The target is a polyketide cyclase from Pseudomonadota.

Target sequence: MSVVIGASFDKVYGFLADPANLPLWASGLSRSHLESAGPGDDNTSHWWLEAPVGRVLVRYSRSNPFGVVDHWVVLPDGNEVYVPMRVCSLSGQGCSVVLSLIRQPWMSEEDYERDARWVREDLQRLQQLMAQGT

Starting nanobody, numbered sequentially along the chain: QVQLVESGGGLVQPGGSLRLSCVDSRSSFSSYVMNWYRQAPGKERELVAALYGFGARNYADSVKGRFTISRDNAKNTVYLQMRDLKPEDTAVYYCNLEIPFDPENDPWGQGTQVTVSS

Computed backbone of the complex, before any changes:
């Protein structure tokens, strides 16, 4: 799934590469606050996502030249929700943000369609945020 | 406008069970966080359980192992299954939907009374 954004690669990547900005556009995280959860590893930084009843761990891709902003939401049972994302430069002005919604074998069609609608709404919010300001 | 309707409360003896239901009349259960709160007389409202859109469930320490939150997307219903009820669980139970990016307009149900008395 993707959205075209009429803002520079540097602006959009800079926004998305900062995990503290997740609550501003990711609707499932909008009531959350991120704090560092230690040094992480070579490929990812680690963050606590504080929520009303508790917290979950988020692993976030480190700064890179390819526009990759992949992240993993680590559930309390130790399983992970993988969110593959990338910012792609377009020729001329603007960029495209790509998010791959992965269908798991156990997901019902209703679950997948709900998640797809969720992702579409989030990408639209991201597009609106990048259009509103510097 | 989202409207939430709770049901399933009542009077039960200690050690008993109840299942609360919360129905969303507008079928708007997509990515939102669904919560159960409770409020005992003279107490502040406290969070009991949360269900995130991505499937994580969190519970207050006082109810862990006794309460289970679940969701039926086909019926737009969230359940709170309460087992091993104690007098301390006596309260009005409310469901709540967290609307993304608009915390001042979160819908609440009317509440359902749970009374645990010997």

All structures and changes in binding described here are computed predictions, not laboratory measurements.

## Candidate 1: R57E and F101L

The binder takes R57E in CDR2 and F101L in CDR3, and predicted affinity decreases sharply. R57 only grazes the target's P76, whereas F101 nestles among target residues L24, W25, S27, S30 and R125. Leucine may fill that site less well than an aromatic ring, but the variant cannot be placed reliably, and the charge reversal could also contribute. Neither mutation is kept.

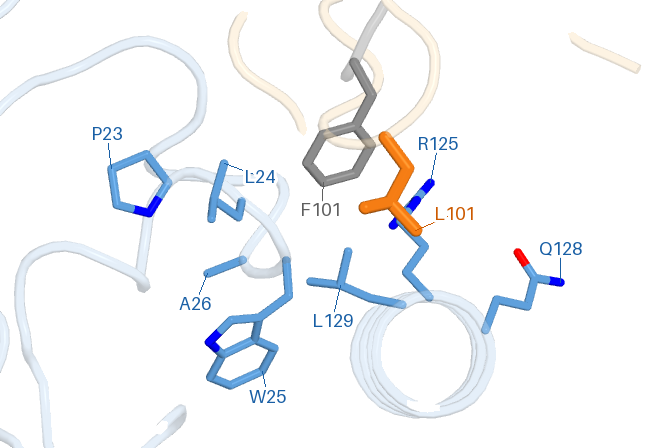
F101L near the target's L24, W25 and R125, with the old side chain gray, the new one orange and target residues blue. The close-ups each come from a single predicted structure, whose polar contacts are dashed; the text goes by what most predictions agree on, which may be fewer bonds.

## Candidate 2: Y59D and P100Y

With Y59D in CDR2 and P100Y in CDR3, the nanobody is much less likely to bind, by the model. Y59 has no lasting contact with the target, while P100 rests against the target's S27. Proline restricts the backbone and may hold neighboring F101 in position, though no dependable complex emerges to confirm this. The starting design stays.

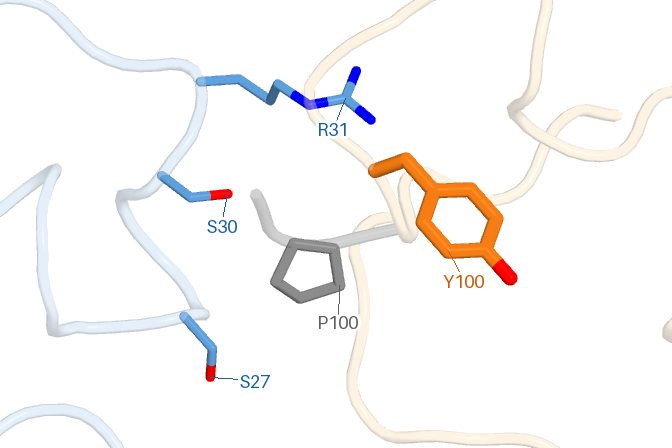
P100Y, laid onto the earlier pose, beside the target's S27, S30 and R31.

## Candidate 3: E98W

E98W changes a single CDR3 residue, and predicted affinity increases. The glutamate lies against the target's R31 without forming a salt bridge. Tryptophan keeps that contact and also reaches the target's P52, plausibly because a broad ring stacks well on both arginine and proline.

The binder also shifts. Its S31 gains a hydrogen bond to the target's E121, and its F54 gains contact with target V81 and a backbone hydrogen bond to D115, while its A50 leaves target V53. This becomes the best design so far.

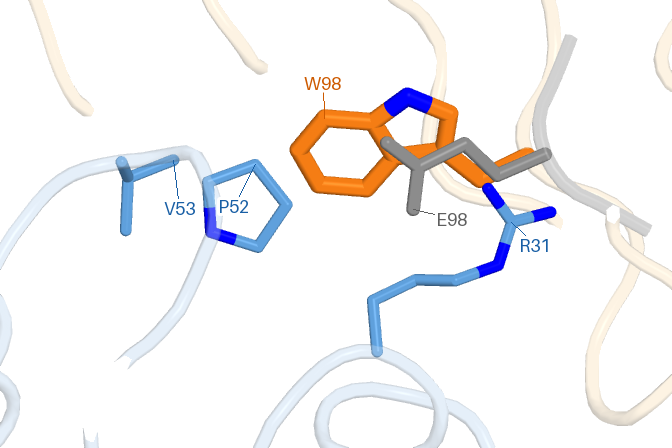
E98W beside the target's R31, P52 and V53.

## Candidate 4: V33I and N58I

Predicted affinity is essentially unchanged by V33I in CDR1 and N58I in CDR2. Like valine, I33 leans on the target's W118. I58 gives up asparagine's hydrogen bond to the backbone of target V53, but still touches that residue and adds P76. Elsewhere, the binder's R71 gains a salt bridge to target D111, and its S31 loses the bond to E121. Gains and losses may cancel, and the pair is set aside.

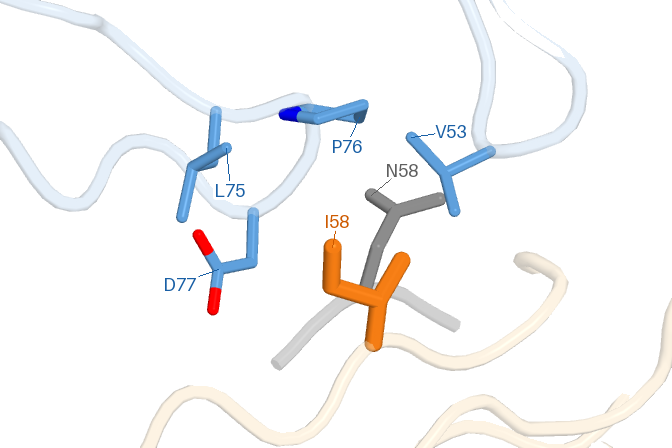
N58I near the target's V53, L75 and P76.

## Candidate 5: G53N and F101V

Combining G53N in CDR2 with F101V in CDR3 brings a steep decrease in predicted affinity. G53 only brushes the target's D115 and W118, and the variant has no trustworthy pose. Valine is probably too short to cover the target's L24, W25 and R125 as F101 does, although the effect of G53N cannot be separated out. Both are dropped.

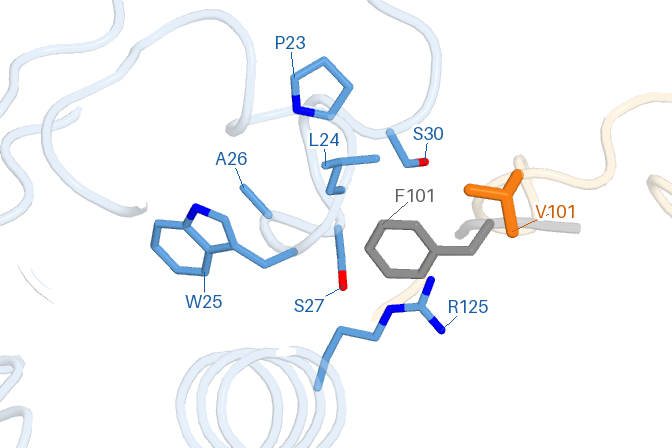
F101V, laid onto the earlier pose, among the target's L24, W25, S27, S30 and R125.

## Candidate 6: G53S and W98E

G53S in CDR2 accompanies W98E, which restores the original CDR3 glutamate, and the model finds binding less likely. S53 now touches the target's W118, and the binder's A50 returns to target V53. However, E98 keeps only the contact with target R31 and loses P52. This mirrors candidate 3, suggesting that the missing tryptophan is the main cost. The best design so far retains G53 and W98.

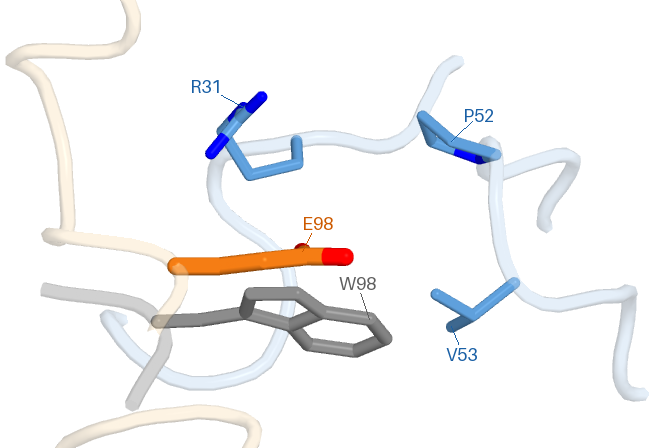
W98E beside the target's R31, P52 and V53.

## Candidate 7: Y32Q and F54N

When Y32Q in CDR1 joins F54N in CDR2, predicted affinity decreases greatly. Y32 has only marginal contact with the target's W118, but F54 sits against target V81 and bonds through its backbone to D115. A small polar amide probably suits that greasy surface poorly. With two aromatic rings removed and no credible pose, the cause remains uncertain, and neither mutation carries forward.

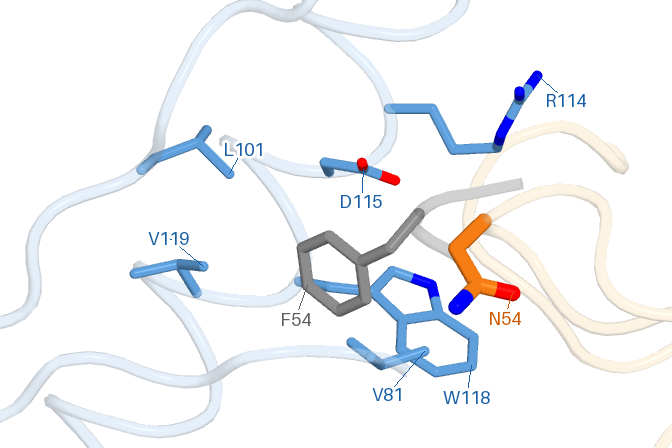
F54N near the target's V81, L101, D115 and W118.

## Candidate 8: N58Q

N58Q in CDR2 leaves the binder about as likely to bind as before, by the model. Glutamine, one carbon longer, loses both the hydrogen bond and the packing with the target's V53 and settles against its P76 instead. As in candidate 4, that bond appears dispensable when the side chain finds other contact. N58 stays.

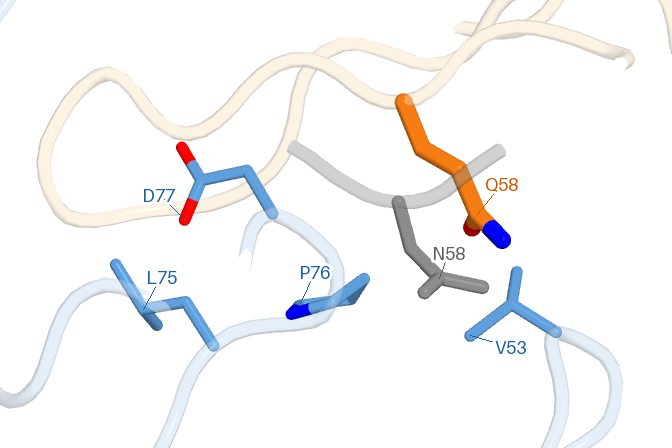
N58Q near the target's V53, L75 and P76.

## Candidate 9: N58E and W98F

N58E in CDR2 and W98F in CDR3 together produce a large decrease in predicted affinity. Glutamate cannot donate N58's hydrogen bond to the backbone of target V53, and it brings a negative charge near the target's D77. Phenylalanine offers less surface than tryptophan to the target's R31 and P52. Either could matter, but the model settles on no reliable complex. Both are discarded.

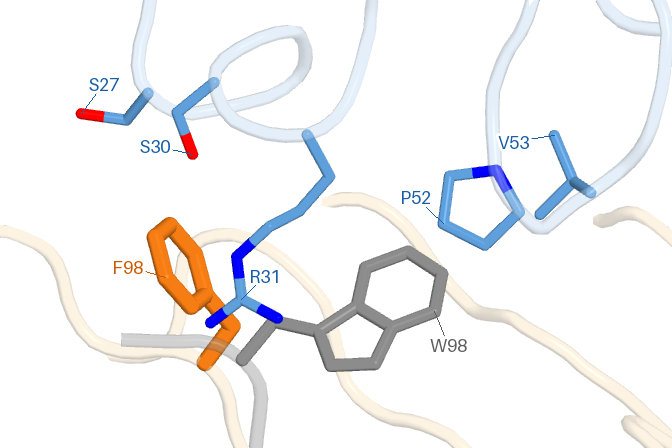
W98F, laid onto the earlier pose, near the target's R31, P52 and V53.

## Candidate 10: R57K and I99V

The nanobody is more likely to bind, by the model, with R57K in CDR2 and I99V in CDR3. R57 has no steady partner, whereas K57 makes a backbone hydrogen bond to the target's N79. V99 preserves isoleucine's backbone bond to target R31. Since both bonds use the binder's main chain, the benefit may come from subtle loop positioning, and neither mutation can be credited alone. Both enter the best design so far.

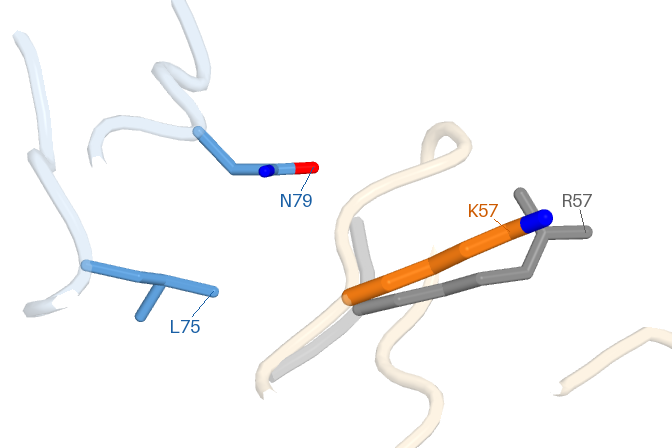
R57K beside the target's L75 and N79.

## Candidate 11: G53W and V99Q

Introducing G53W in CDR2 and V99Q in CDR3 decreases predicted affinity. W53 presses on the target's G28 and W118, and Q99 retains the backbone bond to target R31. The pose moves, however. The binder's Y32 picks up target G28 and R31, but its S31 loses W118 and E121, and its Y52 loses G28. The bulky ring may displace existing contacts as it makes its own. The pair is not retained.

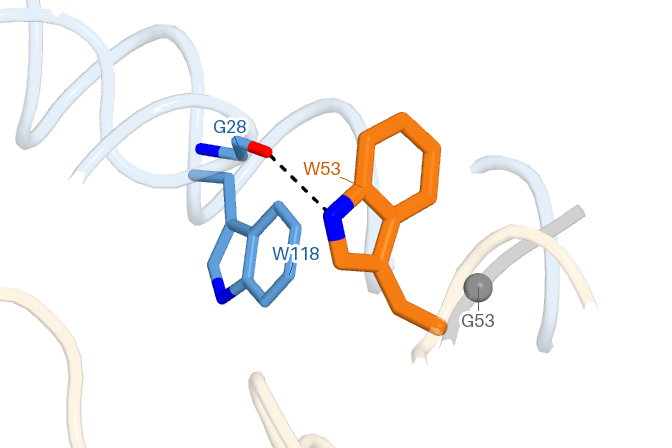
G53W with the target's G28 and W118, the old binder laid onto the new pose.

## Candidate 12: Y52I and G53L

Two adjacent CDR2 residues change, Y52I and G53L, and predicted affinity increases. Y52 touches the target's G28, V53 and L75. I52 keeps V53, adds P76 and forms a backbone hydrogen bond to target R114, while L53 takes over G28 and reaches L29.

The binder shifts, and its S30, S31 and Y32 make backbone hydrogen bonds to the target's helical R117, W118 and R114, respectively. S31 gives up its packing on W118 and its bond to E121, and F54 no longer packs against target D115. Shrinking position 52 may make room for a larger residue at 53, though neither mutation is tested alone. This is now the best design so far.

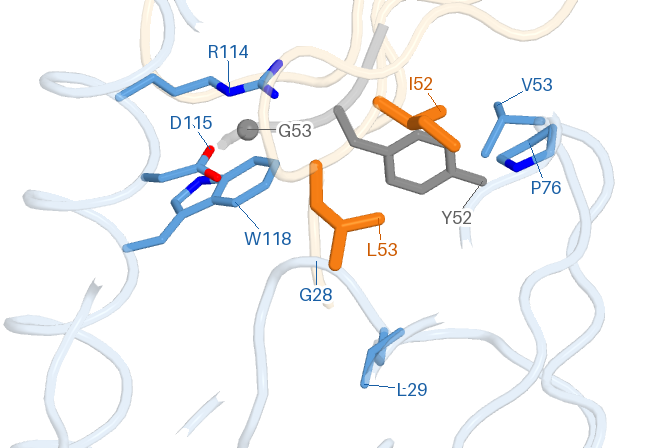
Y52I and G53L among the target's G28, L29, V53, P76 and R114.

## Candidate 13: F54V and A56D

By the model, F54V and A56D in CDR2 make binding far less likely. F54 occupies a hydrophobic patch formed by the target's V73, L75, V81 and L101, and A56 also touches L75. Valine would probably underfill the patch, and aspartate would put a charge against leucine, but no convincing pose is available to distinguish these explanations. F54 and A56 remain.

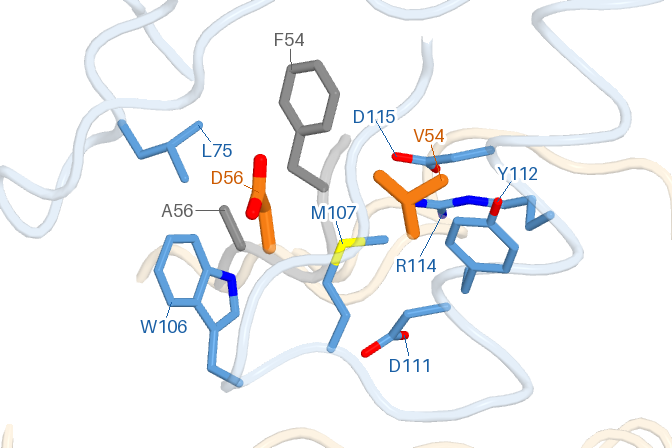
F54V and A56D, laid onto the earlier pose, near the target's L75, W106, R114 and D115.

## Candidate 14: N58G

Predicted affinity decreases with N58G in CDR2. N58 bonds to the backbone of target V53 and lies against P76, whereas glycine scarcely reaches V53. The binder's S30 and Y32 also lose their backbone bonds to the target helix, despite some new packing elsewhere. Isoleucine and glutamine, tolerated in an earlier design, both touch P76, so some side-chain bulk seems useful here. The mutation is dropped.

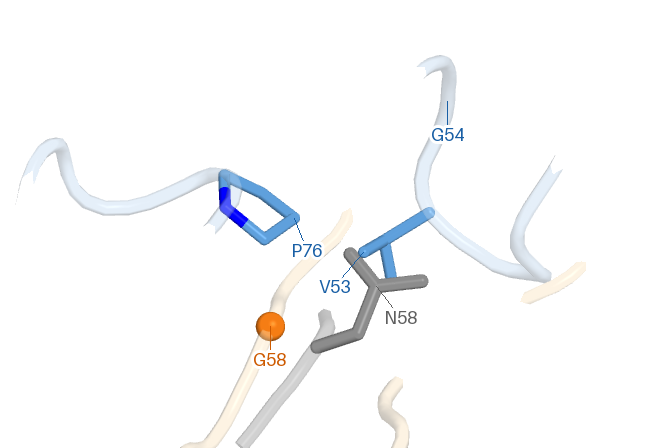
N58G beside the target's V53, G54 and P76.

## Candidate 15: I52M

I52M in CDR2 decreases predicted affinity sharply. Methionine keeps the same contacts with the target's V53, P76 and R114, so these do not explain the result. Elsewhere, the binder's S30 loses its backbone bond to target R117 and its V33 leaves target V53, while L53 and W98 find new contacts. Branched isoleucine may brace the loop better than flexible methionine. I52 stays.

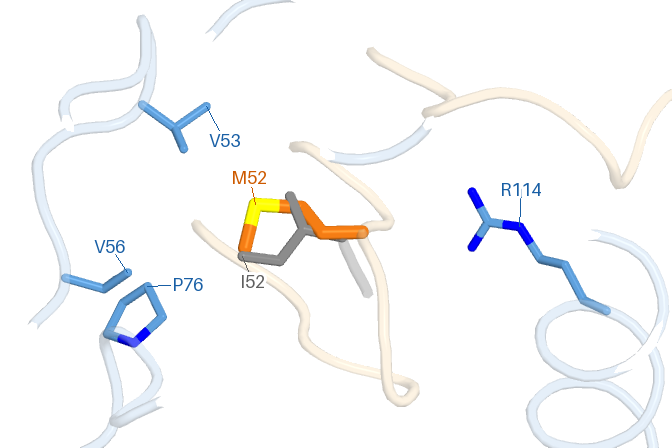
I52M near the target's V53, V56, P76 and R114.

## What the target wants

The best design overall is candidate 12, carrying Y52I, G53L, R57K, E98W and I99V. Its predicted affinity is far higher than that of the starting nanobody, and its modelled interface is moderately confident.

Final sequence: QVQLVESGGGLVQPGGSLRLSCVDSRSSFSSYVMNWYRQAPGKERELVAALILFGAKNYADSVKGRFTISRDNAKNTVYLQMRDLKPEDTAVYYCNLWVPFDPENDPWGQGTQVTVSS

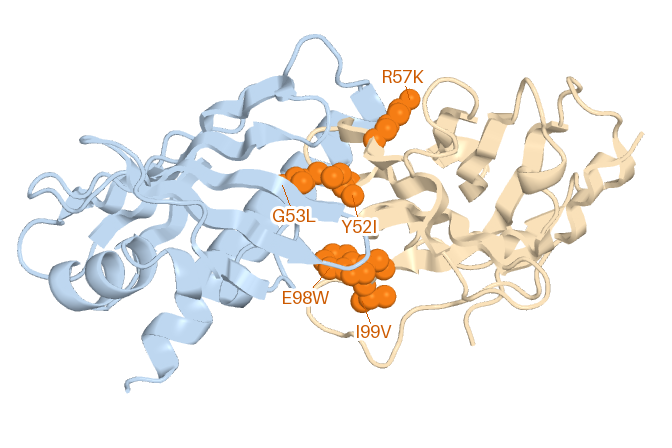
The final complex, with the target pale blue, the binder pale orange and side chains that differ from the start as orange spheres.

The predictions favor three aromatic anchors on the binder: F54 on the target's V73, L75, V81 and L101; W98 on its S30, R31 and V53; and F101 among its L24 to S27, S30 and R125. Only W98 is supported by a single mutation, but every candidate replacing one of these rings fares worse.

In CDR2, they favor I52 paired with L53, a small nonpolar A56 against target L75, and a side chain at 58 that reaches target V53 or P76. Binder residues 30 to 32, 51 and 52 hold the target's R114, R117 and W118 through backbone hydrogen bonds. In CDR3, P100 rests on target S27 and W118, while V99, P103 and a salt bridge from D106 engage target R31. K57 is retained with V99, although it has no steady contact in the final complex.

The model argues against smaller or polar replacements for the anchors, methionine at 52 and glycine at 58. With less certainty, since these changes come only in pairs, it also disfavors tryptophan at 53, loss of P100 and acidic residues at 56 to 59.